# Mutations in a nanobody designed against MioC

The target was the FMN-binding protein MioC from Vibrionaceae.

Target sequence: MKELTLITGSTLGGAEYVGDHLAELLEQEGYNVNVINEGELGDVTNATHLLLVTSTHGAGDYPDNLAPMMAALKASKPDLTSLKYAIIAIGDSSYDTFCGAGKAASVLFKSLGARESAPMLEIDILDQPLPEEPAEVWLSQHKLAICE

Starting nanobody, numbered sequentially along the chain: QVQLQESGGGLVQPGGSLRLSCAASGFTLSSAFMYWVRQAPEKGLEWVSTIFARNGRTYYKDSVKGRFTVSRDNAKNTLYLQMNSLKPEDAAQYYCAKADSFIFNPSLLPWLSEYRGQGTQVTVSS

Folding the sequences together gives this model.
Amino acid sequence: MKELTLITGSTLGGAEYVGDHLAELLEQEGYNVNVINEGELGDVTNATHLLLVTSTHGAGDYPDNLAPMMAALKASKPDLTSLKYAIIAIGDSSYDTFCGAGKAASVLFKSLGARESAPMLEIDILDQPLPEEPAEVWLSQHKLAICE
Amino acid sequence: QVQLQESGGGLVQPGGSLRLSCAASGFTLSSAFMYWVRQAPEKGLEWVSTIFARNGRTYYKDSVKGRFTVSRDNAKNTLYLQMNSLKPEDAAQYYCAKADSFIFNPSLLPWLSEYRGQGTQVTVSS
């Protein structure tokens, strides 16, 4: 299996930047990556392998371009038992809600039967202001689990 | 040497429009993440909008969504900010700023001082 659905959520475009960077690396290695910046319910329910790259909006909320999809998942409660997912959460540890959107998404996916394919990566932009760097390292460690 | 020159500010009535320009030299505009930021008297820098390197996707502070549009003309190496339906709270010194990588934390925008111009003043008078 060489197909990955990569969904991004960010208010300022940062998760999109990281997601595009990782997609370029994977495509160079022969994977087919479908990058989606405004995900919809069908993008999750039709996926077999999902990577979610998300930041946190406000007081721990989903970013605006991710919130509708997450609300639709919570409302319709589809069966995700055939889905494998992984999450890169980008946050700022000076806030009480550090990486809250990523954590909330994982809880919801698991409640719908999905299987976590790799441990969530939590990137603290205070420590790592170039988040594409730790994302690359994490991806290289978990690529087969995430994409195959 | 990277240089940025803002222009197009002025005095407008509430509800009016202005188009700001940011002429860039020393780098290819489309290869960079470009920002509009603003500063009102005795306030810190406030992020307004971003245009992505290469793909040109745009992002806006919530209070300006639907009223402001950032664009670029790569042939002229110039960034624009079209400001419509201006409100008194939009009055500020406006700057464009350059980064080679995306800046996740707006508090880091002061580190862009070597990559921003002198600014251009927008005044909205009742």

All structures and changes in binding were computed predictions, and none was checked by experiment.

## Tyr59 to Asp and Ser101 to Lys

Binder Tyr59, in CDR2, lay against target Leu12 and Gly13 and hydrogen-bonded to Glu16, while CDR3 Ser101 grazed target Tyr17, Leu130 and Glu132. Making both positions charged was predicted to be deleterious, and the starting design remained the incumbent. The variant could not be placed reliably on the target. Aspartate may have been repelled by target Glu16, besides lacking the ring that met the neighbouring loop.

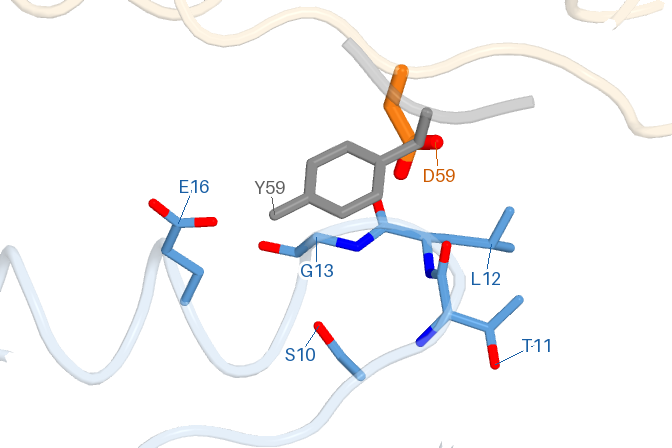
Tyr59 to Asp (old side chain gray, new orange), with target Leu12, Gly13 and Glu16 in blue. Here and below, any dashes link polar atoms that lie close in one sampled model; only those that persist from model to model count as bonds in the text.

## Arg57 to Gln and Phe104 to Ile

In CDR2, Arg57 formed a salt bridge with target Glu16, and in CDR3, Phe104 sat among target Gly14, Ile90, Ile125 and Pro131. The prediction for this pair was deleterious. No dependable binding geometry emerged, but glutamine cannot form an ion pair, and isoleucine probably filled the nonpolar site less well than a flat ring.

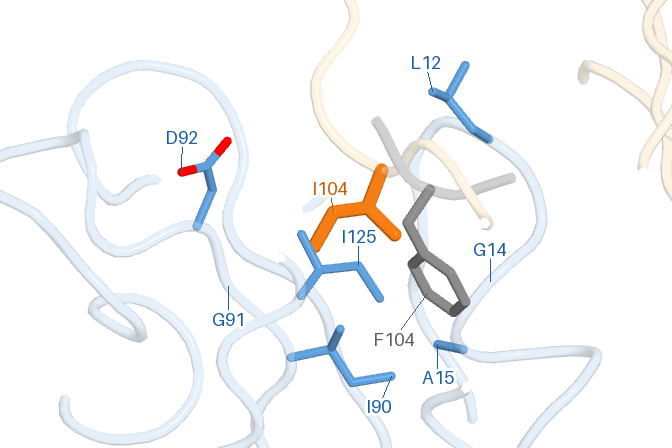
Phe104 to Ile, with target Gly14, Ile90 and Ile125.

## Phe33 to Trp and Tyr59 to Leu

Phe33 of CDR1 rested on target Tyr17, and binder Tyr59 spanned target Leu12, Gly13 and Glu16. These mutations were predicted to be deleterious, and the variant's orientation was uncertain. Leucine cannot supply tyrosine's hydrogen bond, and the larger tryptophan may have fitted poorly against the target helix.

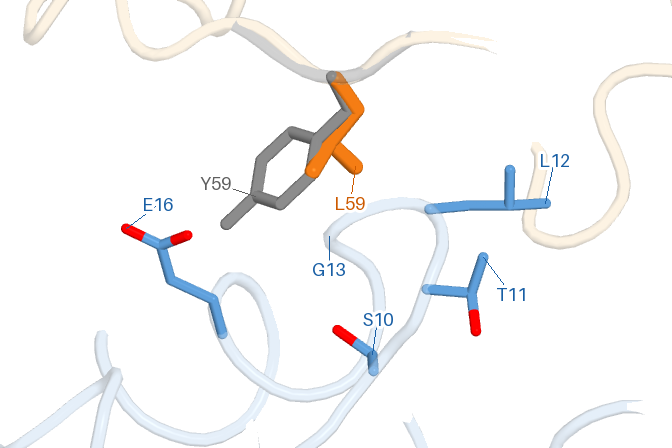
Tyr59 to Leu, overlaid on the incumbent's pose, with target Leu12, Gly13 and Glu16.

## Phe102 to Ser and Asn105 to Phe

Within CDR3, Phe102 covered target Leu12, Gly13, Gly14 and Tyr17, whereas Asn105 only skimmed target Asp92 and Ile125. Moving the aromatic ring along the loop in this way was predicted to be deleterious. The new contacts could not be assigned. Glycines leave backbone exposed for a ring to lie on, and serine probably could not cover that surface.

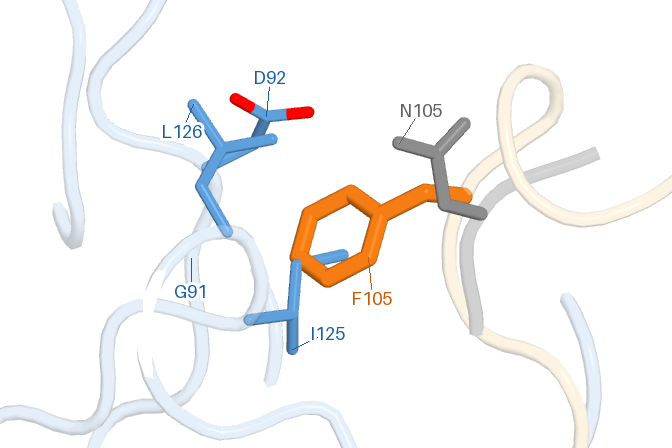
Asn105 to Phe, overlaid on the incumbent's pose, with target Asp92, Ile125 and Leu126.

## Arg57 to Thr and Asn105 to Ile

Binder Arg57 was paired with target Glu16, and binder Asn105 lay at the fringe of target Asp92 and Ile125. A deleterious effect was predicted, so the starting design was again retained. Although no trustworthy complex was obtained, plausible causes were the lost positive charge and a nonpolar side chain beside the target's aspartate.

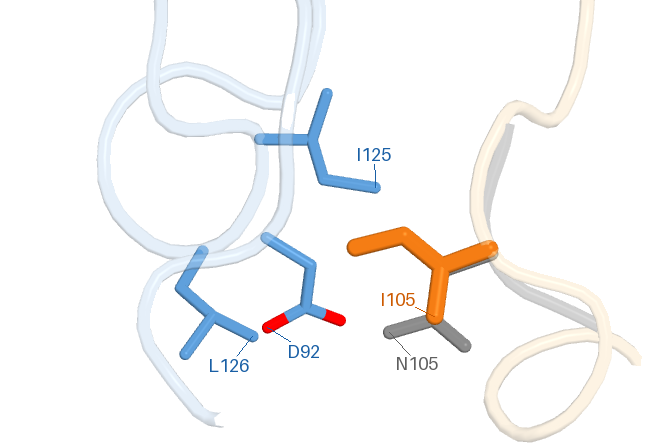
Asn105 to Ile, overlaid on the incumbent's pose, with target Asp92, Ile125 and Leu126.

## Asn105 to Ser and Pro106 to Glu

Of these CDR3 neighbours, Asn105 lightly touched target Asp92 and Ile125, and Pro106 leaned on target Leu12. The pair was predicted to be beneficial, and the variant became the incumbent.

Glu106 kept the packing against target Leu12, which Ser105 just reached. Binder Tyr59 gained contact with target Tyr17, and framework Asp62 was no longer close to the like-charged target Asp64. A smaller residue and release of the proline's backbone constraint may have let the nanobody settle more comfortably, although neither mutation was tested alone.

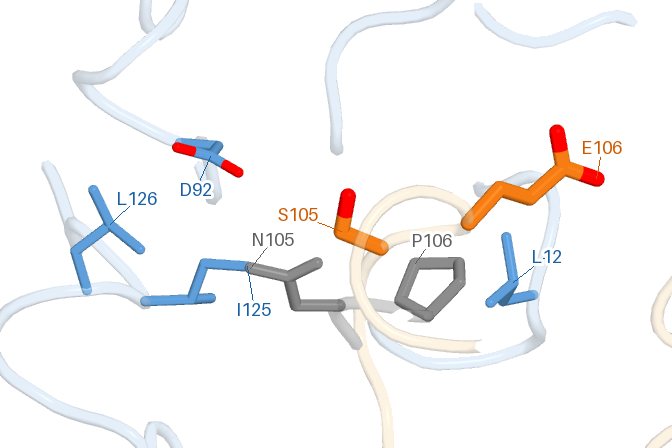
Asn105 to Ser and Pro106 to Glu, with target Leu12, Asp92 and Ile125.

## Asn55 to Arg and Ser101 to Val

Asn55 of CDR2 had no consistent partner, and Ser101 of CDR3 brushed target Pro129. Enlarging both was predicted to be deleterious. Arg55 hydrogen-bonded to target His21 and Val101 packed against target Pro129, while other binder residues gained contacts with target Tyr17 and Ile125. Binder Glu106, however, left target Leu12. That loss may have mattered, but the contacts did not clearly explain the result.

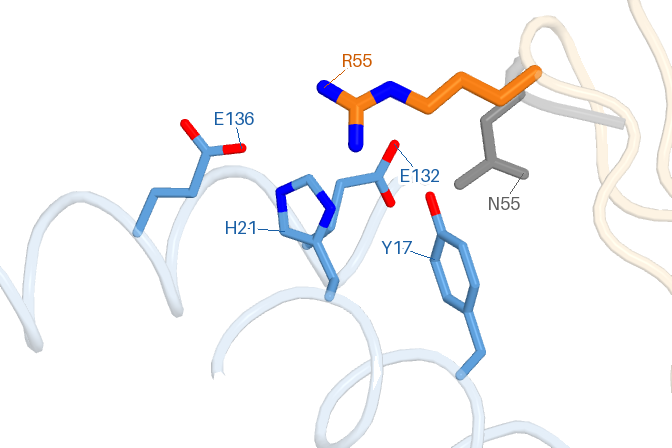
Asn55 to Arg, with the incumbent overlaid on the variant's pose, near target Tyr17, His21 and Glu132.

## Phe52 to Met and Tyr59 to Lys

Both CDR2 rings touched target Tyr17 in the incumbent, where Tyr59 also met target Gly13 and Glu16 and hydrogen-bonded to Asp20. Their replacement was predicted to be strongly deleterious, and no well-defined complex resulted. Flexible chains were probably poor substitutes for rigid packing surfaces, even though lysine complemented the charge of this acidic helix.

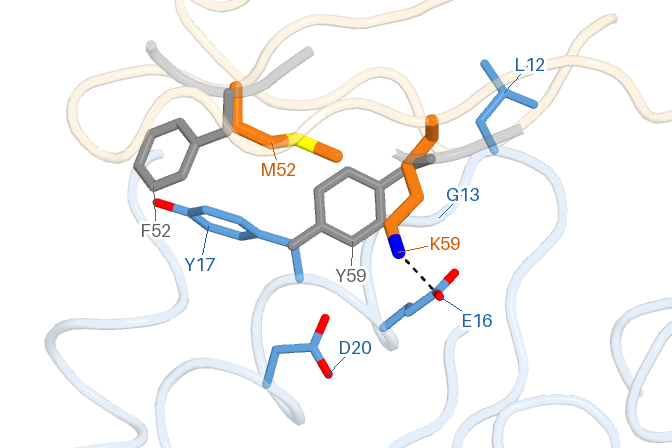
Phe52 to Met and Tyr59 to Lys, with target Glu16, Tyr17 and Asp20.

## Phe52 to Ile and Arg57 to Lys

Binder Phe52 lay on target Tyr17, and binder Arg57 now formed salt bridges with target Asp20 and Glu24. This combination was predicted to be strongly beneficial and was carried forward into a new incumbent.

Ile52 preserved the contact with target Tyr17, and binder Phe33 regained its own. Lys57 kept only the bridge to target Glu24. The compact, branched isoleucine may have made room for Phe33 while lysine conserved the positive charge, but their contributions could not be separated.

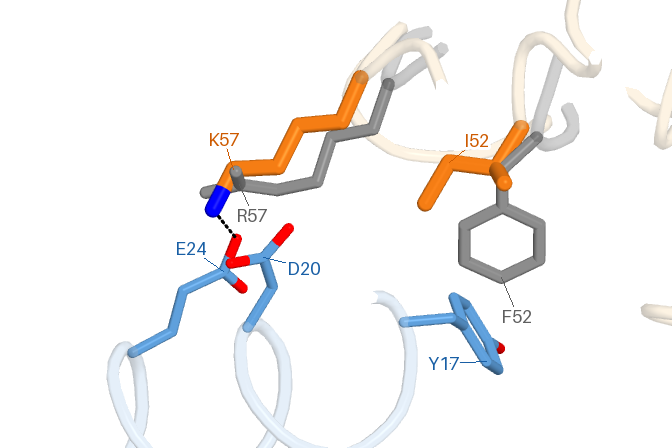
Phe52 to Ile and Arg57 to Lys, with target Tyr17, Asp20 and Glu24.

## Leu29 to Ile and Trp111 to Ser

Neither Leu29 in CDR1 nor Trp111 in CDR3 made a persistent contact with the target. The mutations were predicted to be beneficial, and both entered the incumbent. The new side chains also lacked stable target partners, so direct contacts offered no explanation. An indirect effect on loop conformation was possible.

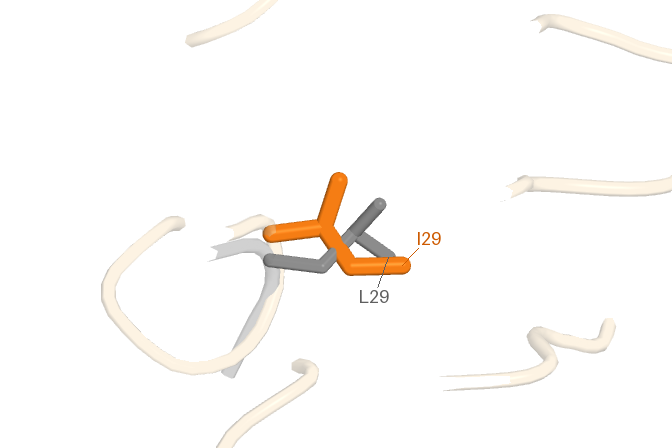
Leu29 to Ile, with no target residue near enough to be drawn.

## Ile52 to Pro and Phe102 to Leu

Binder Ile52 touched target Tyr17, and binder Phe102 lay across target Gly13, Gly14 and Tyr17. Here the prediction was strongly deleterious.

Both new residues still reached target Tyr17, but the nanobody shifted, and Leu102 exchanged target Gly13 for Pro131. Binder Arg54 gained a salt bridge to target Glu132, whereas binder Asp62 and Phe104 lost target Asn65 and Tyr17, respectively. Proline may have distorted CDR2, and leucine may have matched the flat glycine surface poorly.

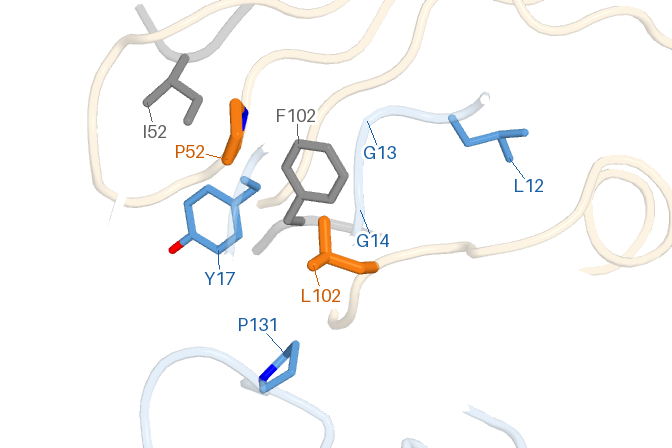
Ile52 to Pro and Phe102 to Leu, with target Gly13, Gly14, Tyr17 and Pro131.

## Phe33 to Leu and Phe104 to Trp

Binder Phe33 contacted target Tyr17, while binder Phe104 occupied a pocket lined by target Gly14, Tyr17, Val18, Ile90, Ile125 and Pro131. The pair was predicted to be strongly deleterious.

Leu33 made no lasting contact, and Trp104 stayed in the pocket without touching target Tyr17 or Val18. Hydrogen bonds from binder Asp62 to target Asn65 and from binder Ser105 to target Asp92 disappeared. Leucine probably lacked reach, while the bulky indole may have displaced its neighbours.

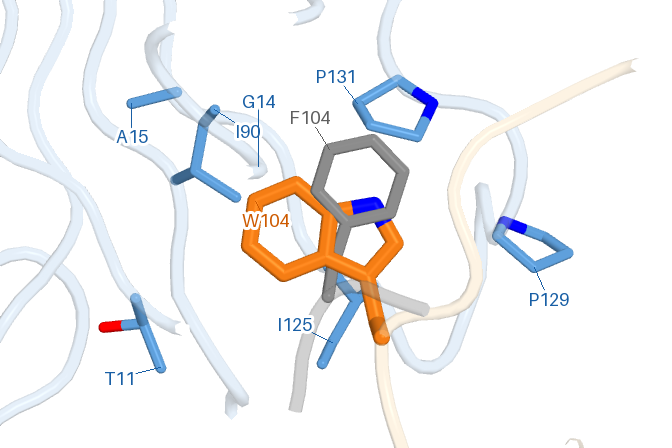
Phe104 to Trp, with target Gly14, Ile90, Ile125 and Pro131.

## Tyr59 to Asn and Phe104 to Tyr

Binder Tyr59 lay along target Glu16 and Tyr17 and hydrogen-bonded to Asp20, and binder Phe104 filled the nonpolar pocket. Mutating them was predicted to be deleterious.

Asn59 instead met target Leu12 and Gly13 and bonded to Glu16. Tyr104 gained a hydrogen bond to target Glu132 but lost Tyr17 and Ile90. Binder Asp62 moved from target Glu38 and Asn65 toward Asp64, another like charge. The new hydrogen bonds apparently did not compensate for the lost aromatic packing.

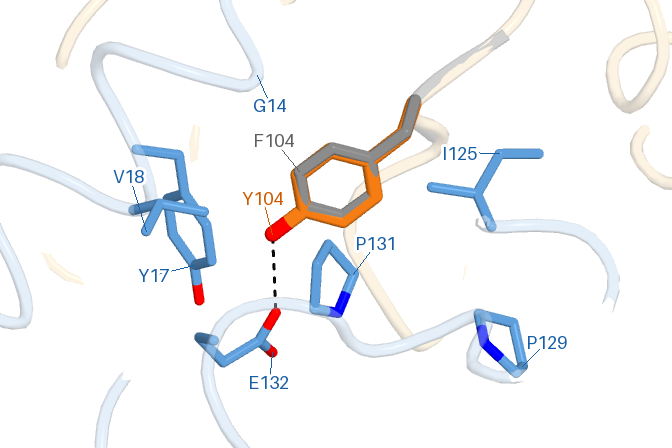
Phe104 to Tyr, with target Val18, Ile125, Pro131 and Glu132.

## Tyr59 to Arg and Phe102 to Ile

Binder Tyr59 engaged target Glu16, Tyr17 and Asp20, and binder Phe102 covered target Gly13, Gly14 and Tyr17. A strongly deleterious effect was predicted, with no reliable placement of the nanobody. As with lysine at position 59, positive charge did not rescue a variant missing both of the mutated rings, suggesting that shape mattered on this surface.

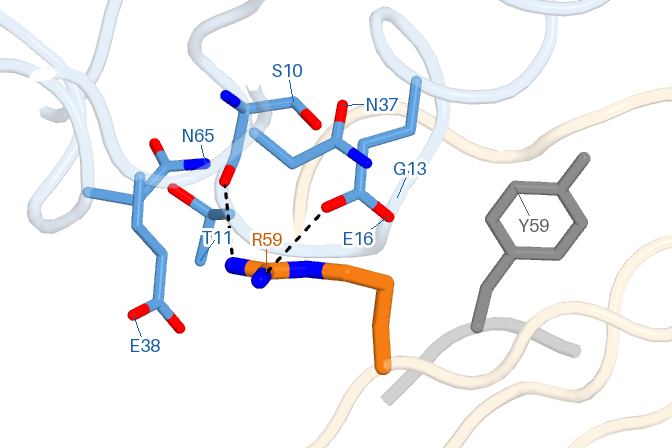
Tyr59 to Arg, with target Gly13, Glu16, Glu38 and Asn65.

## Phe104 to Val and Ser107 to Gly

In CDR3, Phe104 reached across the pocket to Ile90 on a target strand, and Ser107 hydrogen-bonded to target Asp92. Shortening both was predicted to be strongly deleterious. Val104 retained only target Ile125, Gly107 grazed target Tyr95, and binder Ser105 also lost its hydrogen bond to target Asp92. The likely costs were an underfilled pocket and a carboxylate deprived of its serine partners.

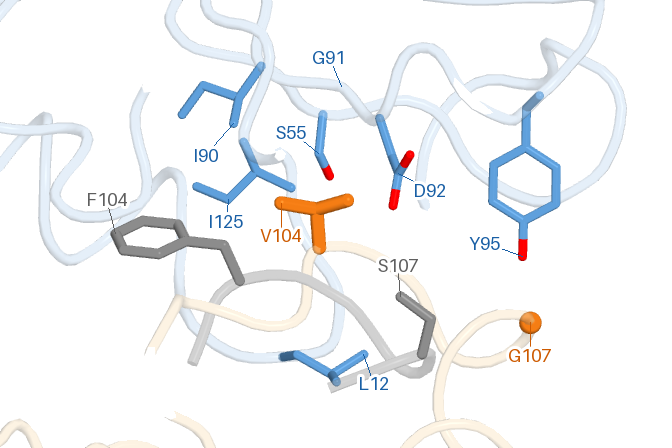
Phe104 to Val and Ser107 to Gly, with target Ile90, Asp92, Tyr95 and Ile125.

## Tyr59 to Asn and Glu106 to Val

Binder Tyr59 met the target helix at Glu16, Tyr17 and Asp20, and binder Glu106 rested against target Leu12. Together the mutations were predicted to be strongly deleterious.

Asn59 touched target Gly13 and again bonded to Glu16, while Val106 only brushed target Leu12 and Tyr95. Framework Trp47 lost target Thr11, and framework Asp62 gave up its hydrogen bond to target Asn65 and approached Asp64. The shorter side chains probably loosened the fit along both the helix and the preceding loop.

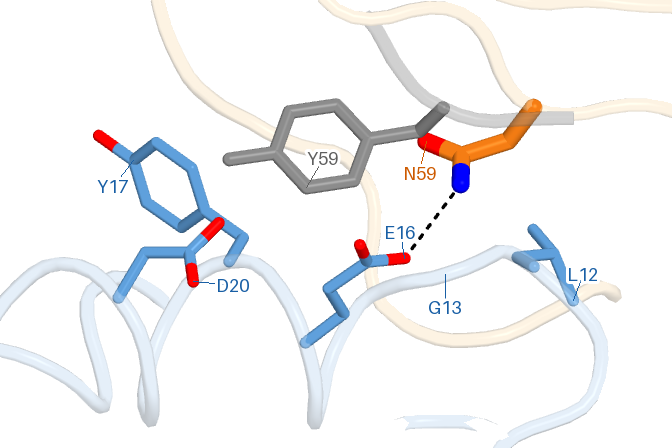
Tyr59 to Asn, with target Gly13, Glu16, Tyr17 and Asp20.

## Ser101 to Arg and Phe104 to Pro

Binder Ser101 made marginal contact with target Leu130, and binder Phe104 sat in the pocket between target Tyr17, Ile90 and Ile125. The variant was predicted to be strongly deleterious.

Arg101 lay against target Pro129, and Pro104 kept only target Ile125. Binder Phe33 moved from target Tyr17 to Leu130. Binder Arg54 and Lys57 formed salt bridges with target Glu132 and Glu24, respectively, but these apparently could not offset the largely vacated pocket.

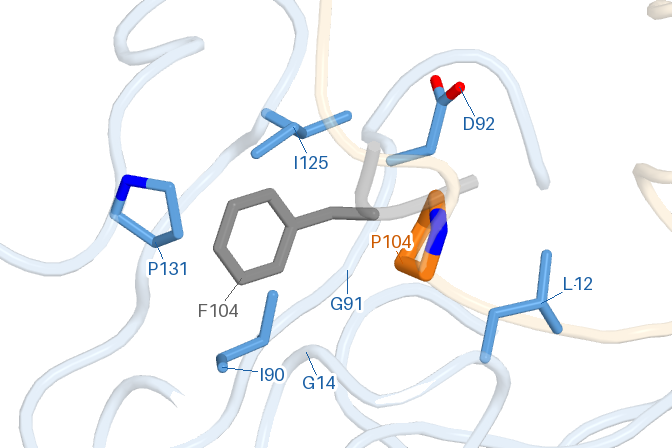
Phe104 to Pro, with target Gly14, Ile90, Ile125 and Pro131.

## The resulting design and the target's preferences

The best design carried Leu29 to Ile, Phe52 to Ile, Arg57 to Lys, Asn105 to Ser, Pro106 to Glu and Trp111 to Ser. Relative to the start, this set was predicted to be strongly beneficial, and its interface was modelled with confidence.

Final sequence: QVQLQESGGGLVQPGGSLRLSCAASGFTISSAFMYWVRQAPEKGLEWVSTIIARNGKTYYKDSVKGRFTVSRDNAKNTLYLQMNSLKPEDAAQYYCAKADSFIFSESLLPSLSEYRGQGTQVTVSS

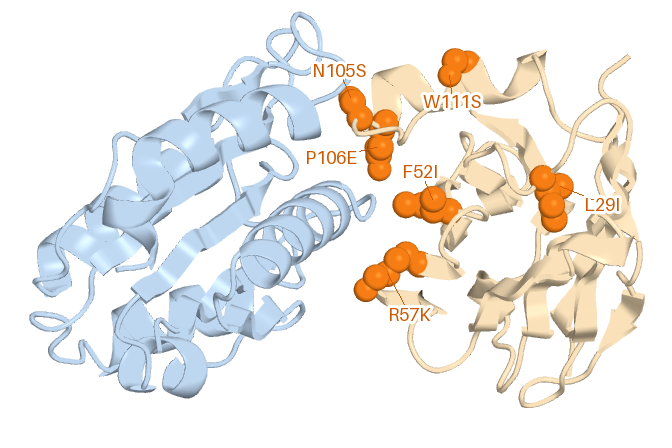
The final complex, with the target pale blue, the binder pale orange and the mutated side chains as orange spheres.

The predictions favored an aromatic binder surface over the target's loop and helix from Thr11 to Asp20. Binder Phe104 filled the nonpolar pocket, Phe102 covered target Gly13 and Gly14, and Tyr59 combined helix packing with a hydrogen bond to target Asp20. These rings, with binder Phe33 and Ile52, surrounded target Tyr17, while framework Trp47 lay on the loop. Every variant that replaced binder Phe33, Tyr59, Phe102 or Phe104 was predicted to be deleterious, although mutations always came in pairs, so preferences at single positions remained inferences.

Around that core, the predictions favored a branched hydrophobic residue at binder position 52 and a positive charge at 57, although Lys57 had no steady partner in the final model. They also favored small hydrogen-bond donors at 105 and 107, facing target Asp92, and a side chain at 106 that reached target Leu12, as glutamate did. They disfavored smaller, larger or more polar residues at binder position 104, bulky nonpolar ones at 105 and enlargement at 101. Above all, they disfavored trading the central rings for peripheral salt bridges or hydrogen bonds.